# Nanobody variants against a putative MmcQ/YjbR-family DNA-binding protein

Target, a putative DNA-binding protein of the MmcQ/YjbR family from Bacteroidota: MNIEDIREYCLSKKGTTEELPFGPDTLVFKVGGKVYLLVGLNQIDELSFNVKCDPDAALELRADFPGTVTPGYHMNKKHWNTVYCNRELSDQRLQELIDHSYALVFASLPKKVAASI

Starting binder, a 120-residue nanobody (VHH): EVQLVESGGGLVQPGGSLTLSCAASNSLIIFYDMAWYRQAPGKKRELVAGIPNFKKTTYMDSVKGRFTISRDNAKNSVYLQMNSLRAEDTAVYYCAARPSILTGDGFDYWGQGTLVTVSS

This is the structural model for those sequences.
């Protein structure tokens, strides 16, 4: 799974915006104004993304896939994981981590914002 | 899409045991509540046991103490250990899944079923 694959998958989700709020090196995907995925553009050889995760699932995923899922880099480590794309997880399983983050963030939206999507 | 495949069904004598397995290929069940349902001929499908992720398991009254549901999230598998089997346990058993975060009523994904027949 590469940058374009991540980008295409995120943009297929209803209400997703693609932004560069921290400068040209970090691509950010939001739903309803809230971030659900960040991907750094500087380390293509070791491509990783940050996604939100249920805290209990995050701990289990890190234990089950310690070479692939790590505590979120520069993010709240309780709620965010850093996920490496070309290691232990298939593209479909990487997409499920993205789906989970999208669903968590969507569920946190105010009712009026969620309704407009 | 979650694809669920049940196995382990068969013919067993009363008082016997069986282990049903449900494999979720291409999916991470850690994000799902999982359950076993059963349907006997001419009857409504009924919840046998549920295993929400990170929450307590549940059982229908008639199987409590005889059946044990478990999950292995790393292997993407759910199990139903059935002990002290009775004729009334004869049914097609279905594995079911729903996203844990977006809990509505009912389950969204179903396997094809595995037949358990308890007879002498």
């Amino acid at each position: 799974m590469n940058i374009e694959d991540i980008r295409e998958y995120c943009l297929s989700k209803k209400g997703t915006t693609e932004e560069l709020p921290f400068g040209p090196d970090t691509l950010v995907f939001k739903v309803g104004g809230k971030v659900y995925l960040l991907v750094g553009l500087n380390q293509i050889d070791e491509l990783s993304f940050n996604v939100k995760c249920d805290p209990d699932a995050a701990l289990e995923l890190r234990a089950d896939f310690p070479g692939t899922v790590t505590p979120g880099y520069h993010m709240n480590k309780k709620h965010w994981n850093t996920v490496y794309c070309n290691r232990e997880l298939s593209d479909q399983r990487l997409q499920e981590l993205i789906d989970h983050s999208y669903a968590l963030v969507f569920a946190s939206l105010p009712k009026k914002v969620a309704a407009s999507i | 899409e979650v694809q669920l495949v049940e196995s382990g069904g068969g013919l067993v004598q009363p008082g016997g045991s069986l282990t049903l397995s449900c494999a979720a290929s291409n999916s991470l069940i850690i994000f799902y509540d999982m359950a076993w349902y059963r349907q006997a001929p001419g009857k409504k499908r009924e919840l046998v046991a549920g295993i929400p992720n990170f929450k307590k398991t549940t059982y229908m009254d008639s199987v409590k103490g005889r059946f044990t549901i478990s999950r292995d999230n790393a292997k993407n598998s759910v199990y139903l250990q059935m002990n002290s089997l009775r004729a009334e346990d004869t049914a097609v058993y279905y594995c079911a899944a729903r996203p844990s975060i977006l809990t509505g009523d009912g389950f969204d994904y179903w396997g094809q079923g595995t037949l358990v027949t308890v007879s002498s």

The target site considered here is mostly helical and spans two stretches, Asp54 to Phe65 and Leu89 to Ala107. It mixes nonpolar residues, including Leu61, Phe65, Leu97 and Leu104, with polar and charged ones such as Glu60, Gln92, Arg93, Glu96 and His100. Residues are numbered sequentially along each chain, without an antibody numbering scheme.

All structures, and all gains, losses and ties in binding, are computational estimates rather than measurements. Each variant is made from and compared with the current lead, the best design up to that point. The first lead is the starting binder, whose placement on the target is uncertain.

## The CDR1 loop

With S27N installed, the binder is predicted to be inferior to the current lead. The edit exchanges a small CDR1 hydroxyl for a longer amide, altering the reach and geometry of any hydrogen bond. Neither design docks reliably, so the loss cannot be traced to a contact, and Ser27 stays.

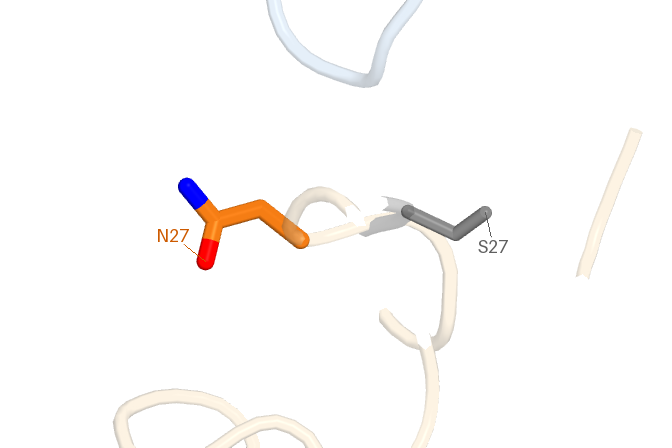
S27N, with the old side chain in gray superposed on the new pose in orange; target residues, blue in these close-ups, are too distant to appear. The close-ups each come from a single predicted structure, whose polar contacts are dashed; the text counts only contacts that most of the models share.

One would expect the L28R variant to bind the target more weakly than the current lead. A compact hydrophobic side chain in CDR1 becomes long, flexible and positively charged. Arginine is costly to bury, which may matter here, although no dependable complex supports that inference. Leu28 is retained.

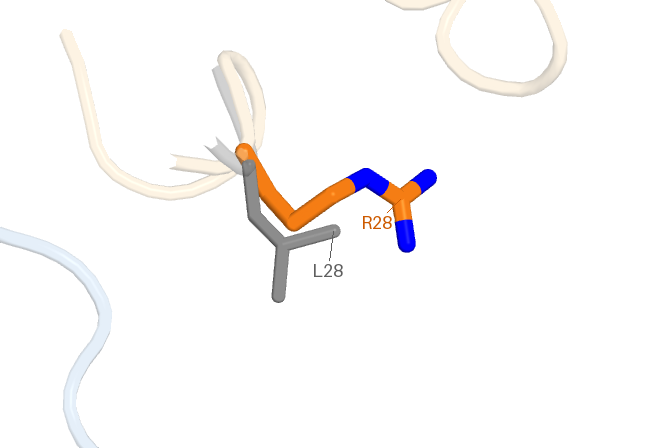
L28R, with the old binder overlaid on the new pose and no target residue near enough to draw.

Engineered into the current lead, F31D loosens predicted binding. Aspartate replaces a broad aromatic surface in CDR1 with a short carboxylate that prefers water. Lost nonpolar contact or an unwelcome charge could be responsible, but both poses are uncertain. The edit is dropped.

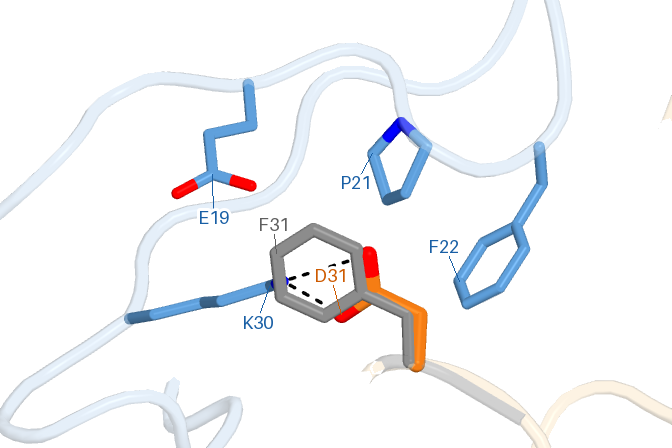
F31D, with the old binder overlaid on the new pose, beside target Glu19, Pro21, Phe22 and Lys30.

With S27R, computed binding stays about where it is. The tentative model puts this position near target Gln92, Arg93 and Glu96, where arginine would meet both like and opposite charges, but it establishes no contact. Since arginine is tolerated and asparagine is not, size alone seems not to govern position 27. The lead keeps serine.

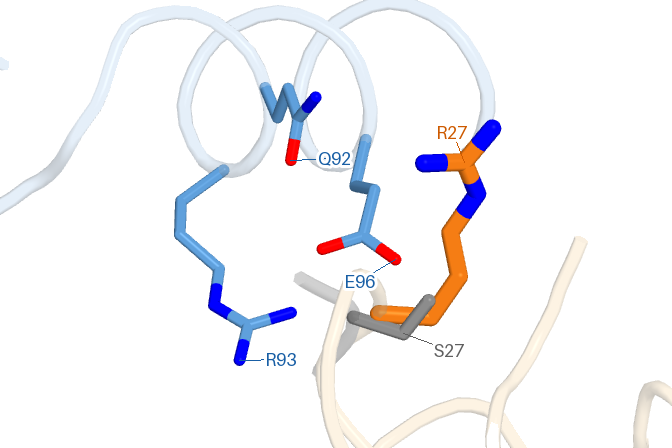
S27R with target Gln92, Arg93 and Glu96.

## Side chains across the three CDRs

With F54L installed in CDR2, the model yields a poorer binder. Leucine preserves hydrophobic character but gives up the flat ring, suggesting that shape or surface area matters at this position. Neither complex is defined well enough to confirm this, and Phe54 remains.

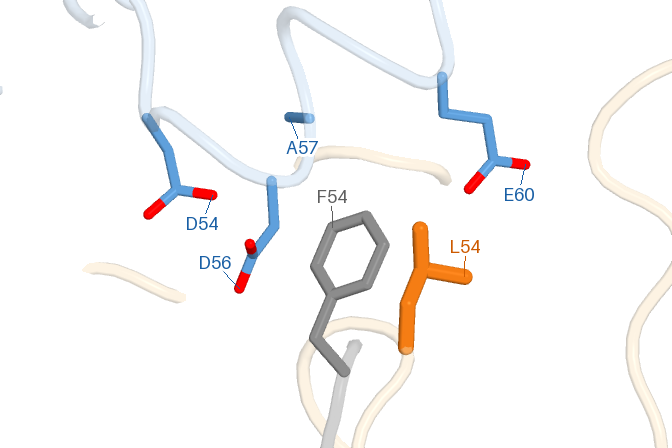
F54L with target Asp54, Asp56, Ala57 and Glu60.

The L28D variant is expected to hold the target less tightly than the current lead. Its binding mode is unresolved, but charges of both signs have now fared worse at this CDR1 position. The simplest inference is that the nonpolar leucine side chain is useful in itself, and it is kept.

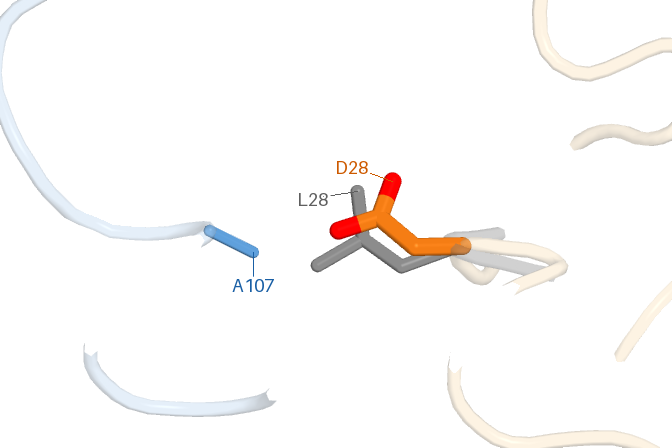
L28D, with the old binder superposed on the new pose, near target Ala107.

Introduced into CDR3 of the current lead, I101F weakens modelled binding. Both residues are hydrophobic, but phenylalanine is larger and planar, whereas isoleucine is compact and branches next to the backbone. A shape mismatch is plausible, though no trustworthy pose locates one. The lead is unchanged.

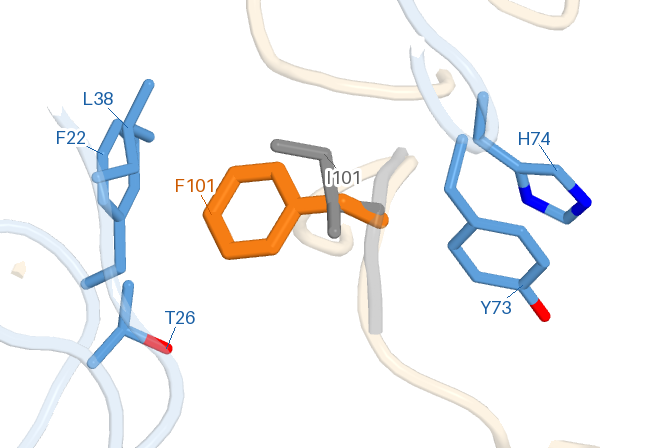
I101F, with the old binder superposed on the new pose, among target Phe22, Thr26, Leu38, Tyr73 and His74.

With I101Q, predicted binding goes down. Glutamine brings a flexible polar amide to the same CDR3 position and would need hydrogen-bond partners if buried. The docking is too uncertain to show whether it finds any, and the edit is not carried forward.

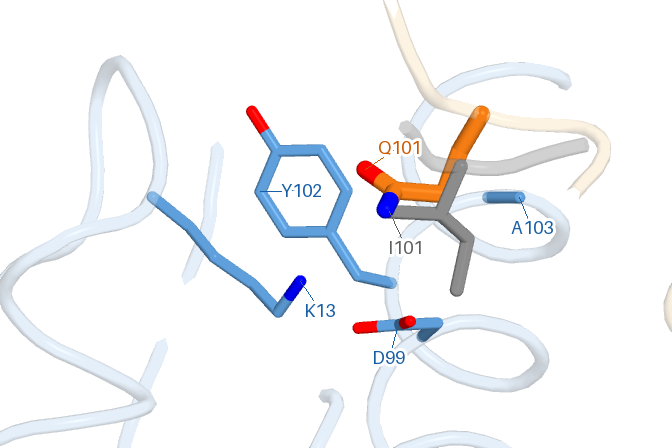
I101Q, with the old binder overlaid on the new pose, beside target Lys13, Asp99, Tyr102 and Ala103.

With I101H in place, the binder is expected to prove inferior. Histidine offers a polar ring, again without dependable contacts. An aromatic hydrocarbon, an amide and an imidazole all fall short of isoleucine, which suggests a preference for a compact aliphatic side chain. Ile101 stays.

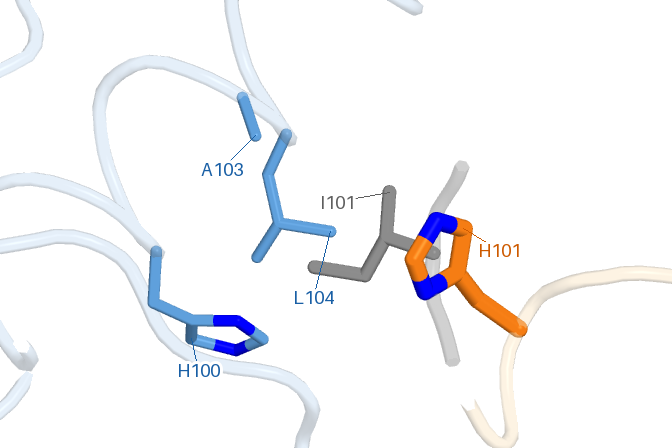
I101H with target His100, Ala103 and Leu104.

One would expect the I30V variant to bind more weakly than the current lead. Valine keeps the branching of this CDR1 residue but is one carbon smaller. Reduced nonpolar reach may explain the loss, although neither design has a settled orientation on the target. Ile30 is retained.

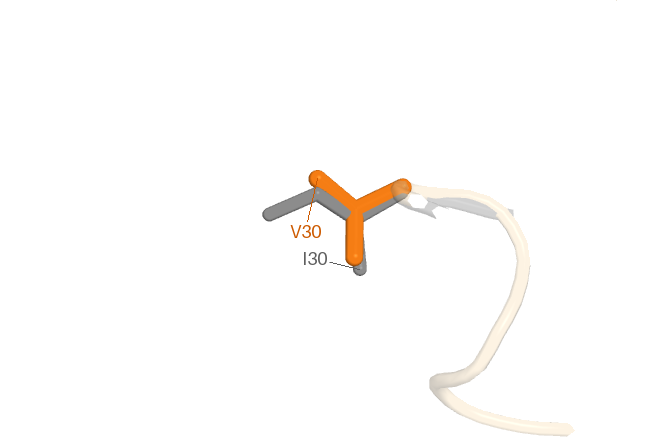
I30V, with the old binder overlaid on the new pose and no target residue within drawing range.

Engineered into the current lead, N26Y roughly preserves predicted binding. No contacts can be assigned with confidence, but tolerance of a large phenol in place of a small amide suggests that there is room at the start of CDR1. The lead continues with Asn26.

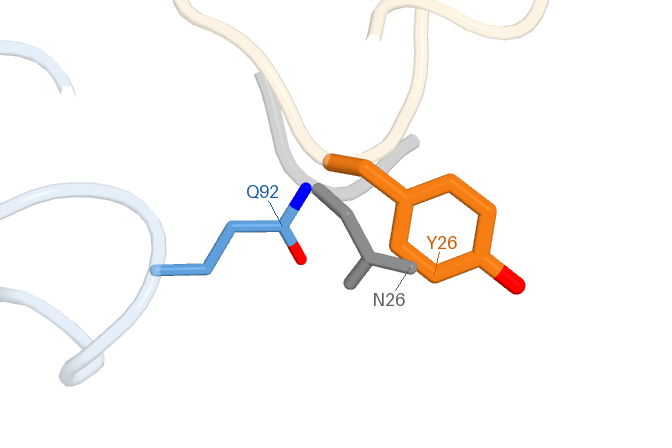
N26Y with target Gln92.

With S100T, computed binding goes up. The complex now adopts a well-defined pose, yet Thr100 in CDR3 makes no persistent contact with the target, so direct interactions do not explain the gain. Threonine keeps the hydroxyl and adds a methyl branch, which may restrict the loop's conformation. This variant becomes the current lead.

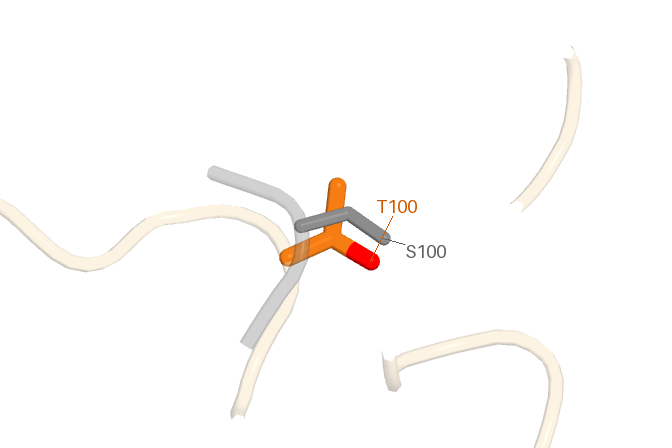
S100T, with no target residue close enough to be shown.

## CDR1 and the target helices

With L28A installed, the binder is predicted to be far inferior to the current lead. In the lead, binder Leu28 rests against target Phe65 and Arg93, while its backbone forms a hydrogen bond to target Glu96. With alanine, the complex no longer has a reliable pose. A lone methyl group presumably cannot cover the phenylalanine ring and the aliphatic stem of the arginine. Together with the losses for L28R and L28D, this points to Leu28 as a hydrophobic anchor, and it is kept.

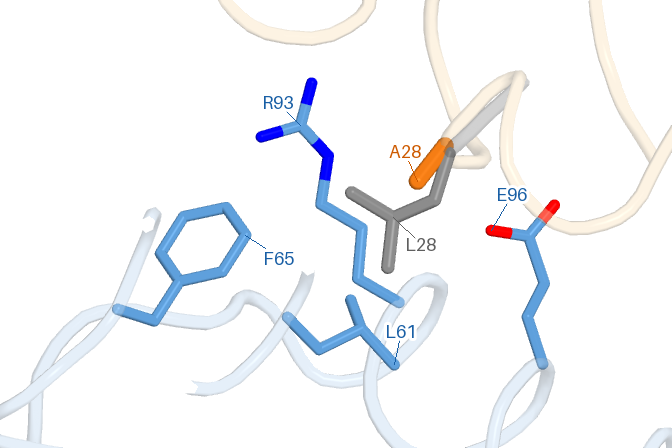
L28A, with the variant superposed on the earlier design's pose, beside target Leu61, Phe65, Arg93 and Glu96.

The F31L variant is expected to bind the target more tightly than the current lead. Binder Phe31 contacts target Leu61, Glu96, Leu97 and His100, and Leu31 keeps all of these except Leu61. Binder Leu28 now reaches that residue, and the backbone of binder Ser25 gains a hydrogen bond to target Arg93. The smaller hydrophobe may let CDR1 settle more closely while preserving the nonpolar character that F31D removes. F31L joins S100T in the lead.

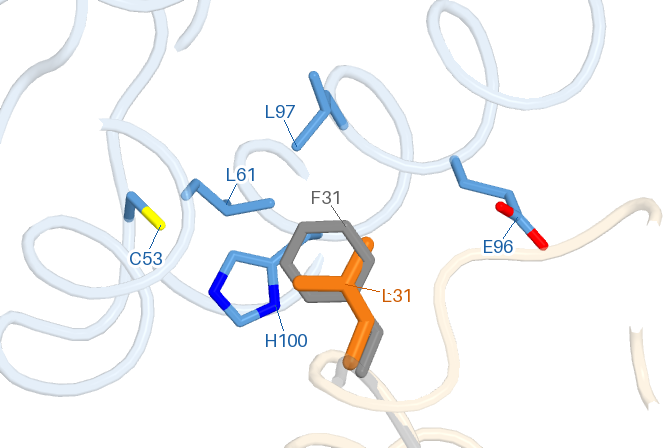
F31L with target Cys53, Leu61, Glu96, Leu97 and His100.

## CDR3 and the neighbouring CDR1 contacts

Built into the current lead, D105G greatly loosens modelled binding. Neither aspartate nor glycine at this CDR3 position engages the target consistently. The contact losses appear in CDR1, where binder Asn26 gives up a hydrogen bond to target Gln92 and binder Leu28 parts from target Leu61. Glycine removes a side chain and frees the backbone, so the effect may pass indirectly through the arrangement of the loops. Asp105 stays.

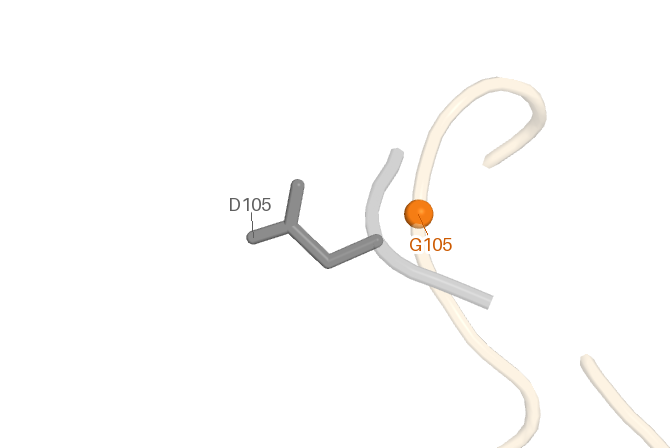
D105G, with the old binder overlaid on the new pose and no target residue near enough to appear.

With L102A, predicted binding rises. Neither side chain holds a stable contact with the target, and the hydrogen bond from binder Asn26 to target Gln92 is lost, so the contacts do not account for the improvement. Trimming an unengaged hydrophobic group may help CDR3 sit more comfortably. The edit is carried forward with F31L and S100T.

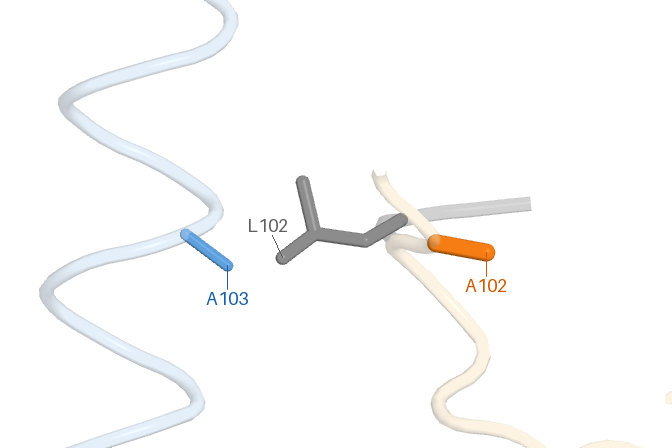
L102A with target Ala103.

With L28I installed, the binder is predicted to be weaker than the current lead. Binder Leu28 lies against target Phe65, Arg93 and Leu97. Isoleucine keeps the latter two and the backbone hydrogen bond to target Glu96, but loses Phe65. New hydrogen bonds, from binder Asn26 to target Ser90 and Gln92 and from binder Ser27 to target Gln92, apparently fail to compensate. Moving the branch toward the backbone seems to spoil the fit against the ring, while surface hydrogen bonds often add little because they compete with water. Leu28 is retained.

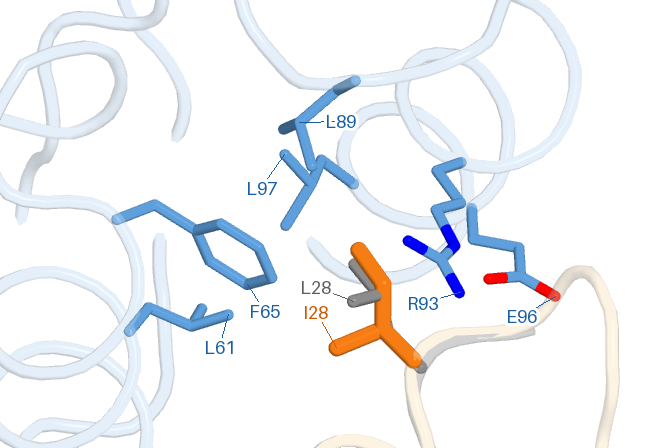
L28I with target Leu61, Phe65, Leu89, Arg93, Glu96 and Leu97.

## The whole interface

The best design overall is F31L/S100T/L102A. It is predicted to bind far better than the starting binder, and its interface is modelled with confidence.

Its sequence is: EVQLVESGGGLVQPGGSLTLSCAASNSLIILYDMAWYRQAPGKKRELVAGIPNFKKTTYMDSVKGRFTISRDNAKNSVYLQMNSLRAEDTAVYYCAARPTIATGDGFDYWGQGTLVTVSS

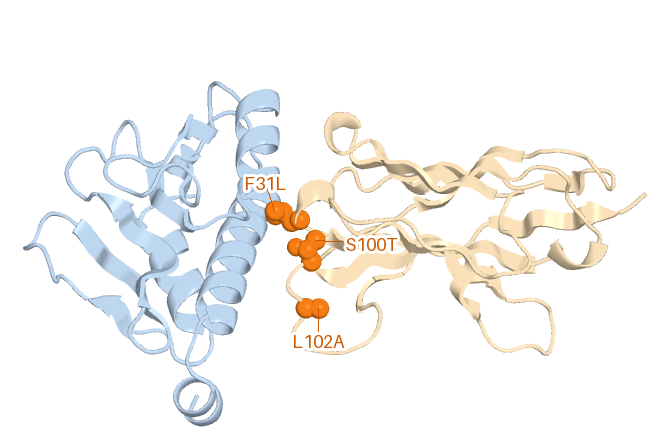
The whole final complex, with the target in pale blue, the binder in pale orange and the side chains changed by F31L/S100T/L102A as orange spheres.

The predictions favor a binder that presents closely fitted aliphatic side chains from CDR1. Binder Leu28 meets target Phe65, Arg93 and Leu97, and is preferred to charged, shortened or differently branched replacements. Binder Ile30 covers target Ala57, Glu60 and Leu61, and does better than the smaller valine. Binder position 31 lies against target Glu96, Leu97 and His100, with leucine favored over phenylalanine and phenylalanine over aspartate.

The other loops extend this surface. Binder Phe54, preferred to leucine, lies on target Asp56, Ala57 and Glu60. Binder Ile101 meets target Ala103 and Leu104, a nonpolar patch that appears to suit isoleucine better than a ring or an amide. The comparisons at positions 30, 54 and 101 come from designs with uncertain poses, so their structural explanations remain inferences.

Hydrogen bonds surround the packing. Target Glu96 bonds with binder Ser27, Tyr32 and the Leu28 backbone, and also lies against Tyr32. Target Arg93 makes backbone hydrogen bonds with binder Ser25 and Ser27, as does target Gln92 with binder Glu1, while target Glu60 pairs with Asn73 of the binder framework. In the starting binder, Tyr26 and Arg27 are tolerated without benefit, and Asn27 is disfavored.

Away from direct contact, the predictions favor Thr100, Ala102 and Asp105 in CDR3, possibly for their effect on loop shape. They argue against charge at binder position 28, aspartate at position 31, and trading the contact with target Phe65 for peripheral hydrogen bonds. The largest predicted penalties come from cutting binder Leu28 back to alanine and replacing binder Asp105 with glycine.